The starting design is an antibody Fv that sits against the rhodanese domain of human dual specificity protein phosphatase 1, with its CDR-H3 running alongside a target strand. All structures and binding effects described here are computed predictions, and none has been measured.

Target sequence: RAAQCLLLDCRSFFAFNAGHIAGSVNVRFSTIVRRRAKGAMGLEHIVPNAELRGRLLAGAYHAVVLLDERSAALDGAKRDGTLALAAGALCREARAAQVFFLKGGYEAFSASCPELCS

Starting design: VH: EVQLVQSGAEVKKPGASVKVSCKASGYTFTFYLIHWVRQAPGQGLEWIGYIGLSTLRPTYRRKFQGRVTMTADTSTSTVYMELSSLRSEDTAVYYCARSDSLFVPSMDSDYWGQGTLVTVSS VL: DVQVTQSPSSLSASVGDRVTITCRSSQSLSSNFIFSSLSWYLHKPGKAPQLLIYEVSKRASGVPDRFSGSGSGTDFTLTISSLQPEDFATYYCQQMSLFSGTFGQGTKVEIK

Folding the sequences together gives this model.
């Protein structure tokens, strides 16, 4: 039907509360870091909210767009960063959705579309 | 260097299916999308859809929904496009093309395969 | 589906001429970052298409400075400032989004 898109904001809790894209959901970086010691992170670590995780697993979203503050490419990105870890978990476990990244992150978006931010 | 090498030309009868392959090299296969685009004789370029290689999930143009299947084998870095219930109007050169990145809105096709002619004739 | 219309369908020009091709989309680029972008391709018989311009106005790697793109909303332009012999080809614009990728019908540029 009509495609649904979910925006996941991988910035810190404080950055998210200071300003974020309306309708986006914060992915808690510190929880991810603490739990990654045993190999790849699971979707439960990235998306602890059970209702949202259930929708992802059921294929309710055709696309998930991940963002951080300003990333525009993956080739220079940190492999252990929240963006990369969240993408990995989504690709492994939420295969019903395409996974994309927001070019230039929140910084670029908020400069161009401040009216869509809260 | 980035390369996309497609399988050879095919001749098919109406009602049959065709499966075109596209082998990628020179880059990290799973970080990109592969689009499929065709051009019928005397016509312009027509987008068919893409497959996300990290998710292995395709997205198809509505016109092709139900007749096209896109798959990939990550161990061989190869993408496949299968088109079923072929008609004469499906005669075209079929191209695979790599997206520029997974960073939206940049999803334009920077590298293209050489094309595969599929001829559908009675 | 998004409709994309190019103008003109064809044109003839001499080496050194300034050439302008327009592209109109039925849907505005909603956000410059999430929803869609506009690109331009060159296509010669027997060859694969070649990306010229992406994100409305950015030149792809190796594309000469004589090619430029501009526009916003629903109206976009490709300009070739001084046409060269290698530039005769068919040009396509494309509006790409997360779920669609419509090409214009093409503009054939022929050398007089």
């Amino acid at each position: 039907r009509a495609a649904q898109c979910l925006l996941l904001d991988c910035r810190s809790f404080f950055a998210f509360n200071a300003g974020h894209i309306a309708g986006s959901v914060n992915v808690r970086f510190s929880t991810i870091v603490r739990r990654r010691a045993k190999g790849a992170m699971g979707l439960e670590h990235i998306v602890p909210n059970a209702e949202l995780r259930g929708r992802l697993l059921a294929g309710a979203y055709h696309a998930v767009v991940l963002l951080d503050e300003r990333s525009a490419a993956l080739d220079g990105a940190k492999r252990d960063g929240t963006l990369a870890l969240a993408a990995g978990a989504l690709c492994r476990e939420a295969r019903a959705a395409q996974v994309f990244f927001l070019k230039g992150g929140y910084e670029a978006f908020s400069a161009s579309c401040p009216e869509l931010c809260s | 260097e980035v390369q996309l090498v497609q399988s050879g030309a095919e001749v098919k009868k109406p009602g049959a299916s065709v499966k075109v392959s596209c082998k990628a090299s020179g880059y990290t296969f799973t970080f990109y999308l592969i689009h499929w685009v065709r051009q019928a004789p005397g016509q312009g370029l027509e987008w068919i859809g893409y497959i996300g290689l990290s998710t292995l999930r395709p997205t198809y143009r509505r016109k092709f929904q139900g007749r096209v299947t896109m798959t990939a084998d990550t161990s061989t870095s190869t993408v496949y496009m299968e088109l079923s219930s072929l008609r004469s109007e499906d005669t075209a050169v079929y191209y695979c093309a790599r997206s520029d990145s997974l960073f939206v809105p940049s999803m334009d096709s920077d590298y293209w395969g050489q094309g595969t002619l599929v001829t559908v004739s009675s | 589906d998004v409709q994309v219309t190019q103008s003109p369908s064809s044109l003839s020009a001499s080496v050194g001429d300034r050439v302008t091709i327009t592209c109109r989309s039925s849907q505005s680029l909603s956000s410059n970052f999430i929803f869609s972008s506009l690109s331009w391709y060159l296509h010669k018989p027997g060859k694969a298409p070649q990306l010229l311009i992406y994100e409305v106005s950015k030149r792809a790697s190796g594309v000469p400075d004589r090619f430029s793109g501009s526009g916003s909303g629903t109206d976009f332009t490709l300009t070739i400032s001084s046409l060269q012999p290698e530039d005769f080809a068919t040009y396509y614009c494309q509006q790409m989004s997360l779920f669609s990728g419509t090409f214009g019908q093409g503009t054939k540029v022929e050398i007089k």

Numbering is sequential along each chain, and antibody residues are marked VH or VL. In CDR-H3, VH L102 and V104 pair backbone to backbone with the strand carrying target F101 and K103, while VH F103 lies between that strand and the target's S71–L74 loop. VH Y50, V104 and M107 join VL L98 around target F100. CDR-H2 hydrogen-bonds to target Q98, and VL E55 forms a salt bridge with target K103.

Summary for VL S30R: a slight predicted improvement on the starting design. The CDR-L1 serine has no stable partner, whereas arginine reaches target C113 and forms a salt bridge with target E115. A long, positive side chain appears to suit this acidic spot. This design becomes the current lead.

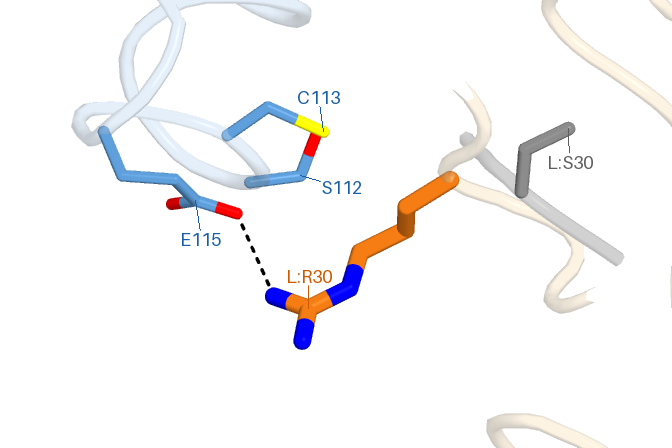
VL S30R, with the old side chain in gray, the new one in orange, and target S112, C113 and E115 in blue. In every panel, a dashed line is a polar contact in that particular model; the discussion ignores those that don't recur across predictions.

Against the target, VH D108Y makes for an essentially unchanged binder in the prediction. Neither aspartate nor tyrosine engages the target from this CDR-H3 position. Contacts appear elsewhere, including one between VL N32 and target L116, but bring no clear benefit. The current lead stays as it is.

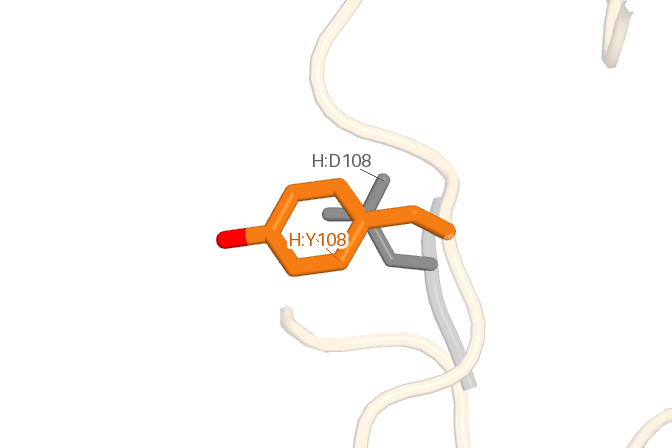
VH D108Y, with no target residue near enough to be drawn.

When VH L102M is introduced into the current lead, predicted binding holds steady. Methionine keeps the leucine's backbone hydrogen bond and packing with target F101, and also touches target L74. It seems an adequate hydrophobic substitute, but this design is not adopted.

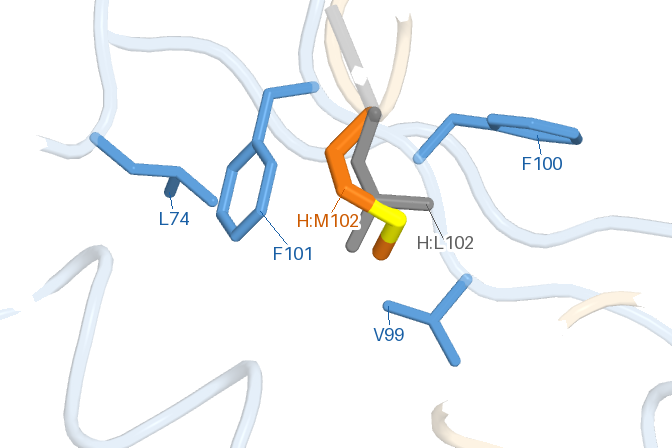
VH L102M beside target L74, V99, F100 and F101.

VH L102V versus the current lead: the predicted advantage goes to the lead. Valine retains both the backbone bond and the packing with target F101, so the local contacts do not explain the decline. Its shorter, β-branched shape may seat the loop differently, and farther away VH Y50 loses contact with target Q98. Leucine stays.

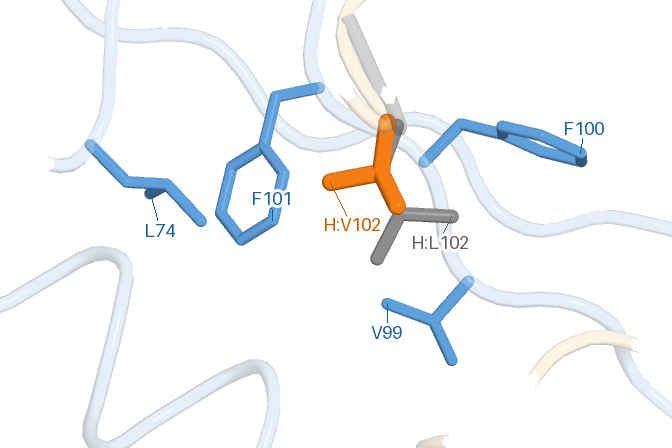
VH L102V beside target L74, V99, F100 and F101.

Summary for VH S106D: a neutral change in computed binding. The serine's hydrogen bond to target K103 becomes a salt bridge. That lysine already has an acidic partner in VL E55, and the cost of stripping water from another carboxylate may cancel the added attraction. The mutation is left out.

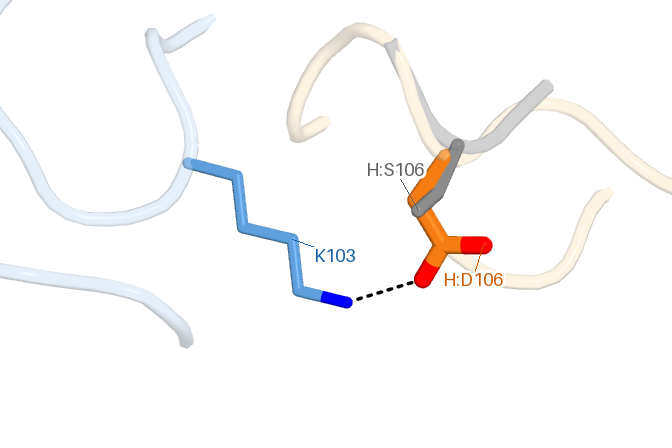
VH S106D next to target K103.

Against the target, VH D108Y with VL F33P makes for a far better predicted binder. The CDR-L1 phenylalanine only grazes target C5, L7 and A22, whereas proline settles against a different hydrophobic patch, target F109, C113 and L116. Nearby, VL R30 gains a hydrogen bond to the backbone of target S112.

VH Y108 still has no stable contact and was neutral alone, so the proline probably accounts for most of the gain. Its ring restricts the backbone and may hold CDR-L1 in a shape that fits this patch. Both mutations enter the current lead.

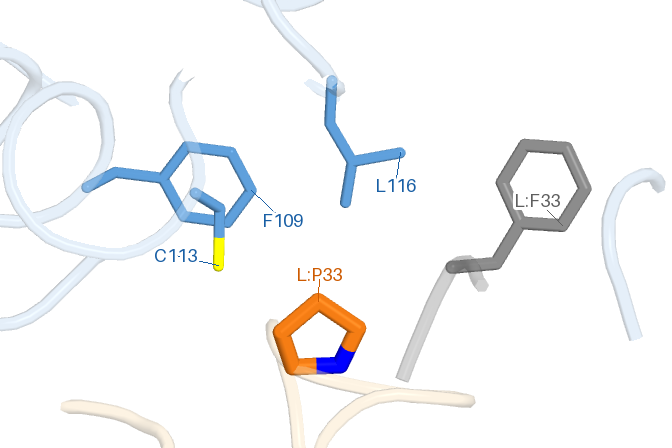
VL F33P near target F109, C113 and L116, with the old binder laid onto the new pose.

When VH F31L and VL F35L are introduced together, modelled binding declines. VH F31 only brushes target R79, and its replacement has no lasting contact. VL F35 lies against target C5, V65 and F100, of which leucine keeps just C5. That lost packing is a plausible cause, although the pair does not separate the two effects. Neither mutation is kept.

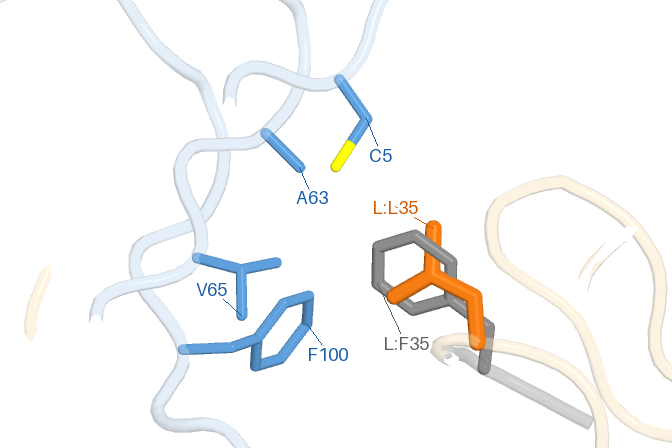
VL F35L among target C5, A63, V65 and F100.

VL F99H versus the current lead: a predicted tie. In CDR-L3, histidine preserves the phenylalanine's contact with target H62 and gives up the one with target Q4. The position appears to tolerate a more polar ring without profiting from it, and the lead is unchanged.

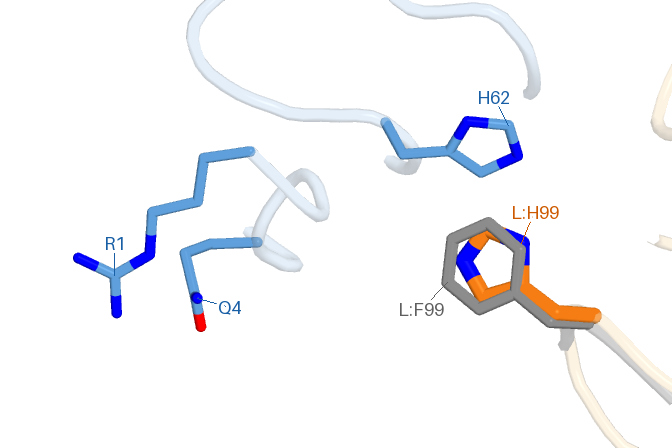
VL F99H near target R1, Q4 and H62.

Summary for VH R57W with VL I34F: a large predicted setback. In CDR-H2, the arginine hydrogen-bonds to the backbone of target A94, R95 and A96. Tryptophan rests on target A96 and keeps the backbone bond to target Q98, but loses those loop bonds.

At VL 34, isoleucine touches target F109, while phenylalanine also reaches target L7, I21 and L102. Lost hydrogen bonds, crowding by the larger ring, or both could be responsible. The pair is dropped.

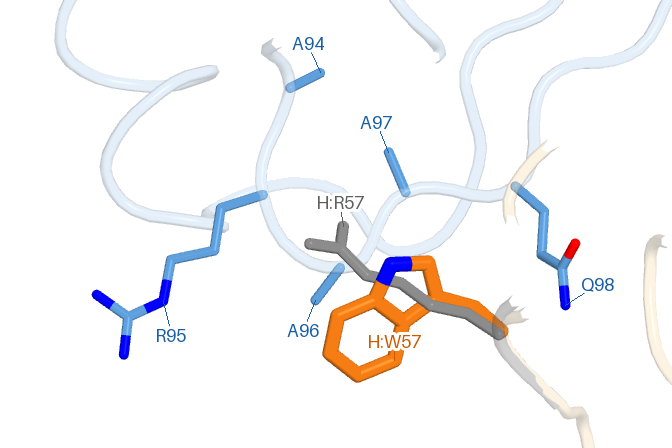
VH R57W along target A94, R95, A96, A97 and Q98.

Against the target, VL P33Y is expected to make a far worse binder. Tyrosine leaves the proline's patch of target F109, C113 and L116, instead touching target L7 and hydrogen-bonding to the backbone of target A22. VL R30 also loses its bonds to target S112 and E115. Phenylalanine sat in much the same place, which suggests that a large aromatic here shifts CDR-L1 into a less favorable position. Proline stays.

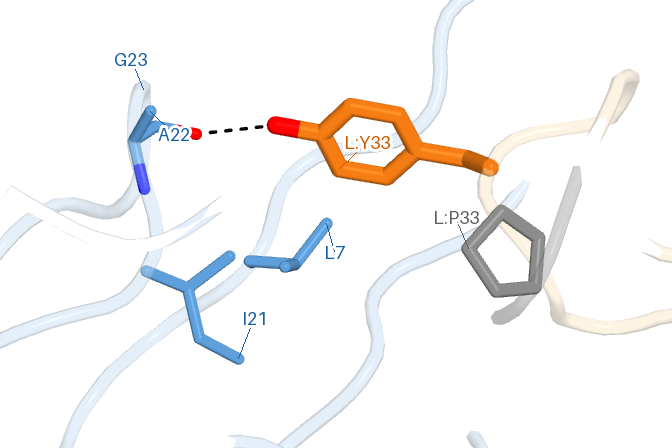
VL P33Y near target L7, I21, A22 and G23, with the old binder laid onto the new pose.

When VH L102M, S106G and M107L are introduced into the current lead, predicted binding improves slightly. VH M102 keeps the leucine's interactions with target F101 and adds target F100, which VH L107 contacts just as methionine did. VH G106 gives up the serine's hydrogen bond to target K103.

Glycine's flexibility may help its hydrophobic neighbors settle, but no single mutation can be credited, and VH L102M was neutral alone in an earlier lead. All three are carried forward.

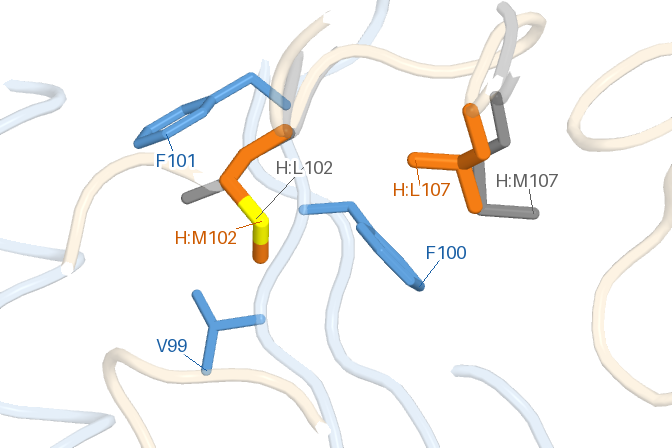
VH L102M and VH M107L beside target V99, F100 and F101.

VH F103Q with VL P33M and VL I34M versus the current lead: a large predicted advantage to the lead. VH F103 spans target A72–L74 and F101–K103. Glutamine hydrogen-bonds to the backbone of target A72 and A73 but lets go of the strand.

VL M33 retains only target F109 from the proline's patch, and VL M34 loses the isoleucine's hold on target L7, L102 and F109. Hydrophobic packing thins at every mutated site, so each may contribute. None of the mutations is retained.

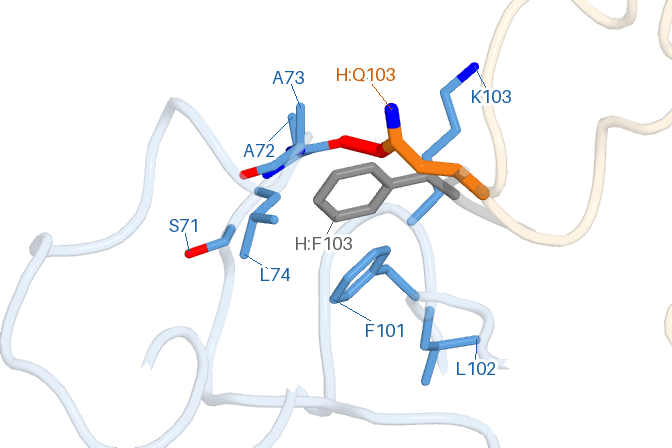
VH F103Q with target S71–L74 and F101–K103.

Summary for VH S54F with VL F35L: a setback in computed binding. The CDR-H2 serine scarcely reaches target C91, while phenylalanine meets target A87, C91 and V99. VL L35 again keeps target C5 and loses target V65 and F100. Both designs containing VL F35L fare worse, which casts suspicion on it, though it is never tested alone. The current lead stands.

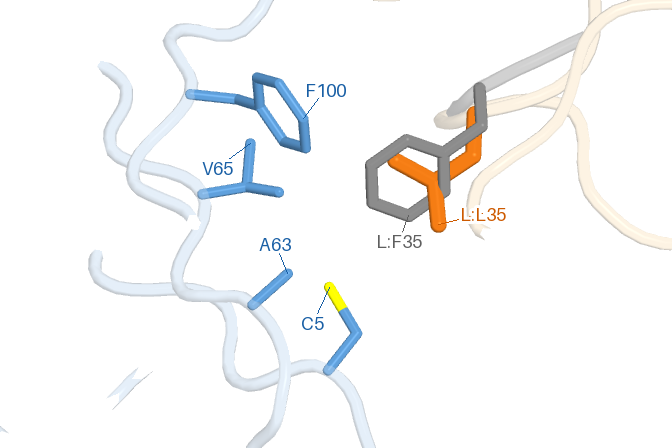
VL F35L beside target C5, A63, V65 and F100.

Against the target, VH R57W with VL L98W makes for a far worse predicted binder. VH W57 again forfeits the arginine's hydrogen bonds to the target's A94–A96 backbone. VL L98 touches target H62 and A63, and tryptophan there trades H62 for target A3, Q4 and C5. The recurring loss points toward VH R57W, although its partner mutation may also do harm. Neither is adopted.

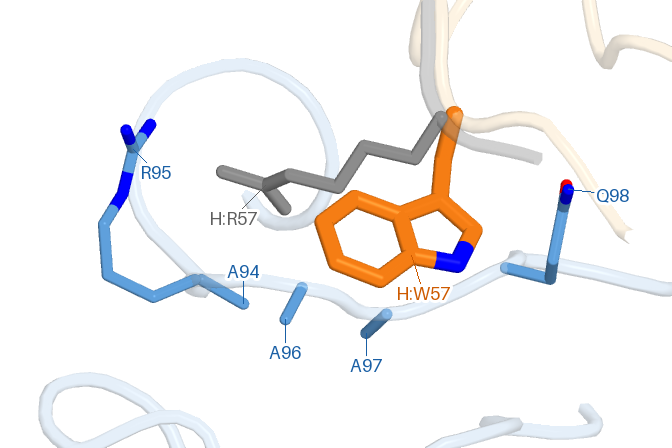
VH R57W beside target A94, R95, A96, A97 and Q98.

The best design overall carries VH L102M, S106G, M107L and D108Y, together with VL S30R and F33P. It is predicted to bind far better than the starting design, and its interface is modelled with confidence.

Final design: VH: EVQLVQSGAEVKKPGASVKVSCKASGYTFTFYLIHWVRQAPGQGLEWIGYIGLSTLRPTYRRKFQGRVTMTADTSTSTVYMELSSLRSEDTAVYYCARSDSMFVPGLYSDYWGQGTLVTVSS VL: DVQVTQSPSSLSASVGDRVTITCRSSQSLRSNPIFSSLSWYLHKPGKAPQLLIYEVSKRASGVPDRFSGSGSGTDFTLTISSLQPEDFATYYCQQMSLFSGTFGQGTKVEIK

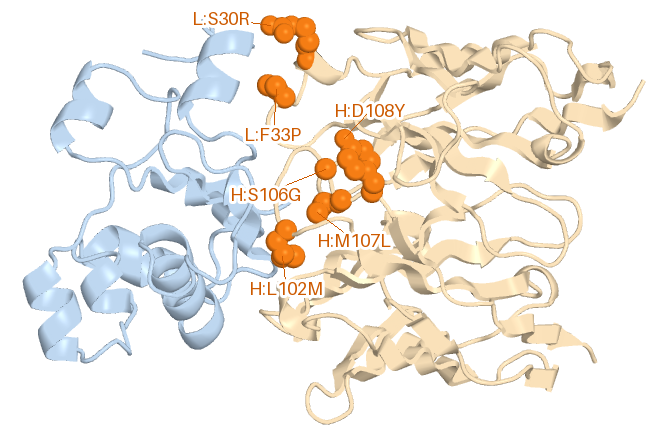
The whole final complex, with the target in pale blue, the binder in pale orange and the side chains that differ from the start as orange spheres.

For this target, the predictions favor a CDR-H3 that pairs with the backbone of target F101 and K103 and covers the surrounding surface with hydrophobic side chains. That means phenylalanine at VH 103, valine at VH 104, and leucine or methionine at VH 102 and 107. In CDR-L1, they most clearly favor proline at VL 33 against target F109, C113 and L116, accompanied by isoleucine at VL 34 and phenylalanine at VL 35.

Around this hydrophobic center, the favored polar contacts are arginine at VH 57 for the target's A94–A96 backbone and arginine at VL 30 for target E115. VH D100 and VL E55 pair with target K103, and an extra acid at VH 106 brings no predicted gain.

The predictions argue against large aromatics at VL 33 and valine at VH 102. With less certainty, because the evidence comes from combined mutations, they also disfavor tryptophan at VH 57, leucine at VL 35, and substitutions that thin the packing at VH 103 or VL 34.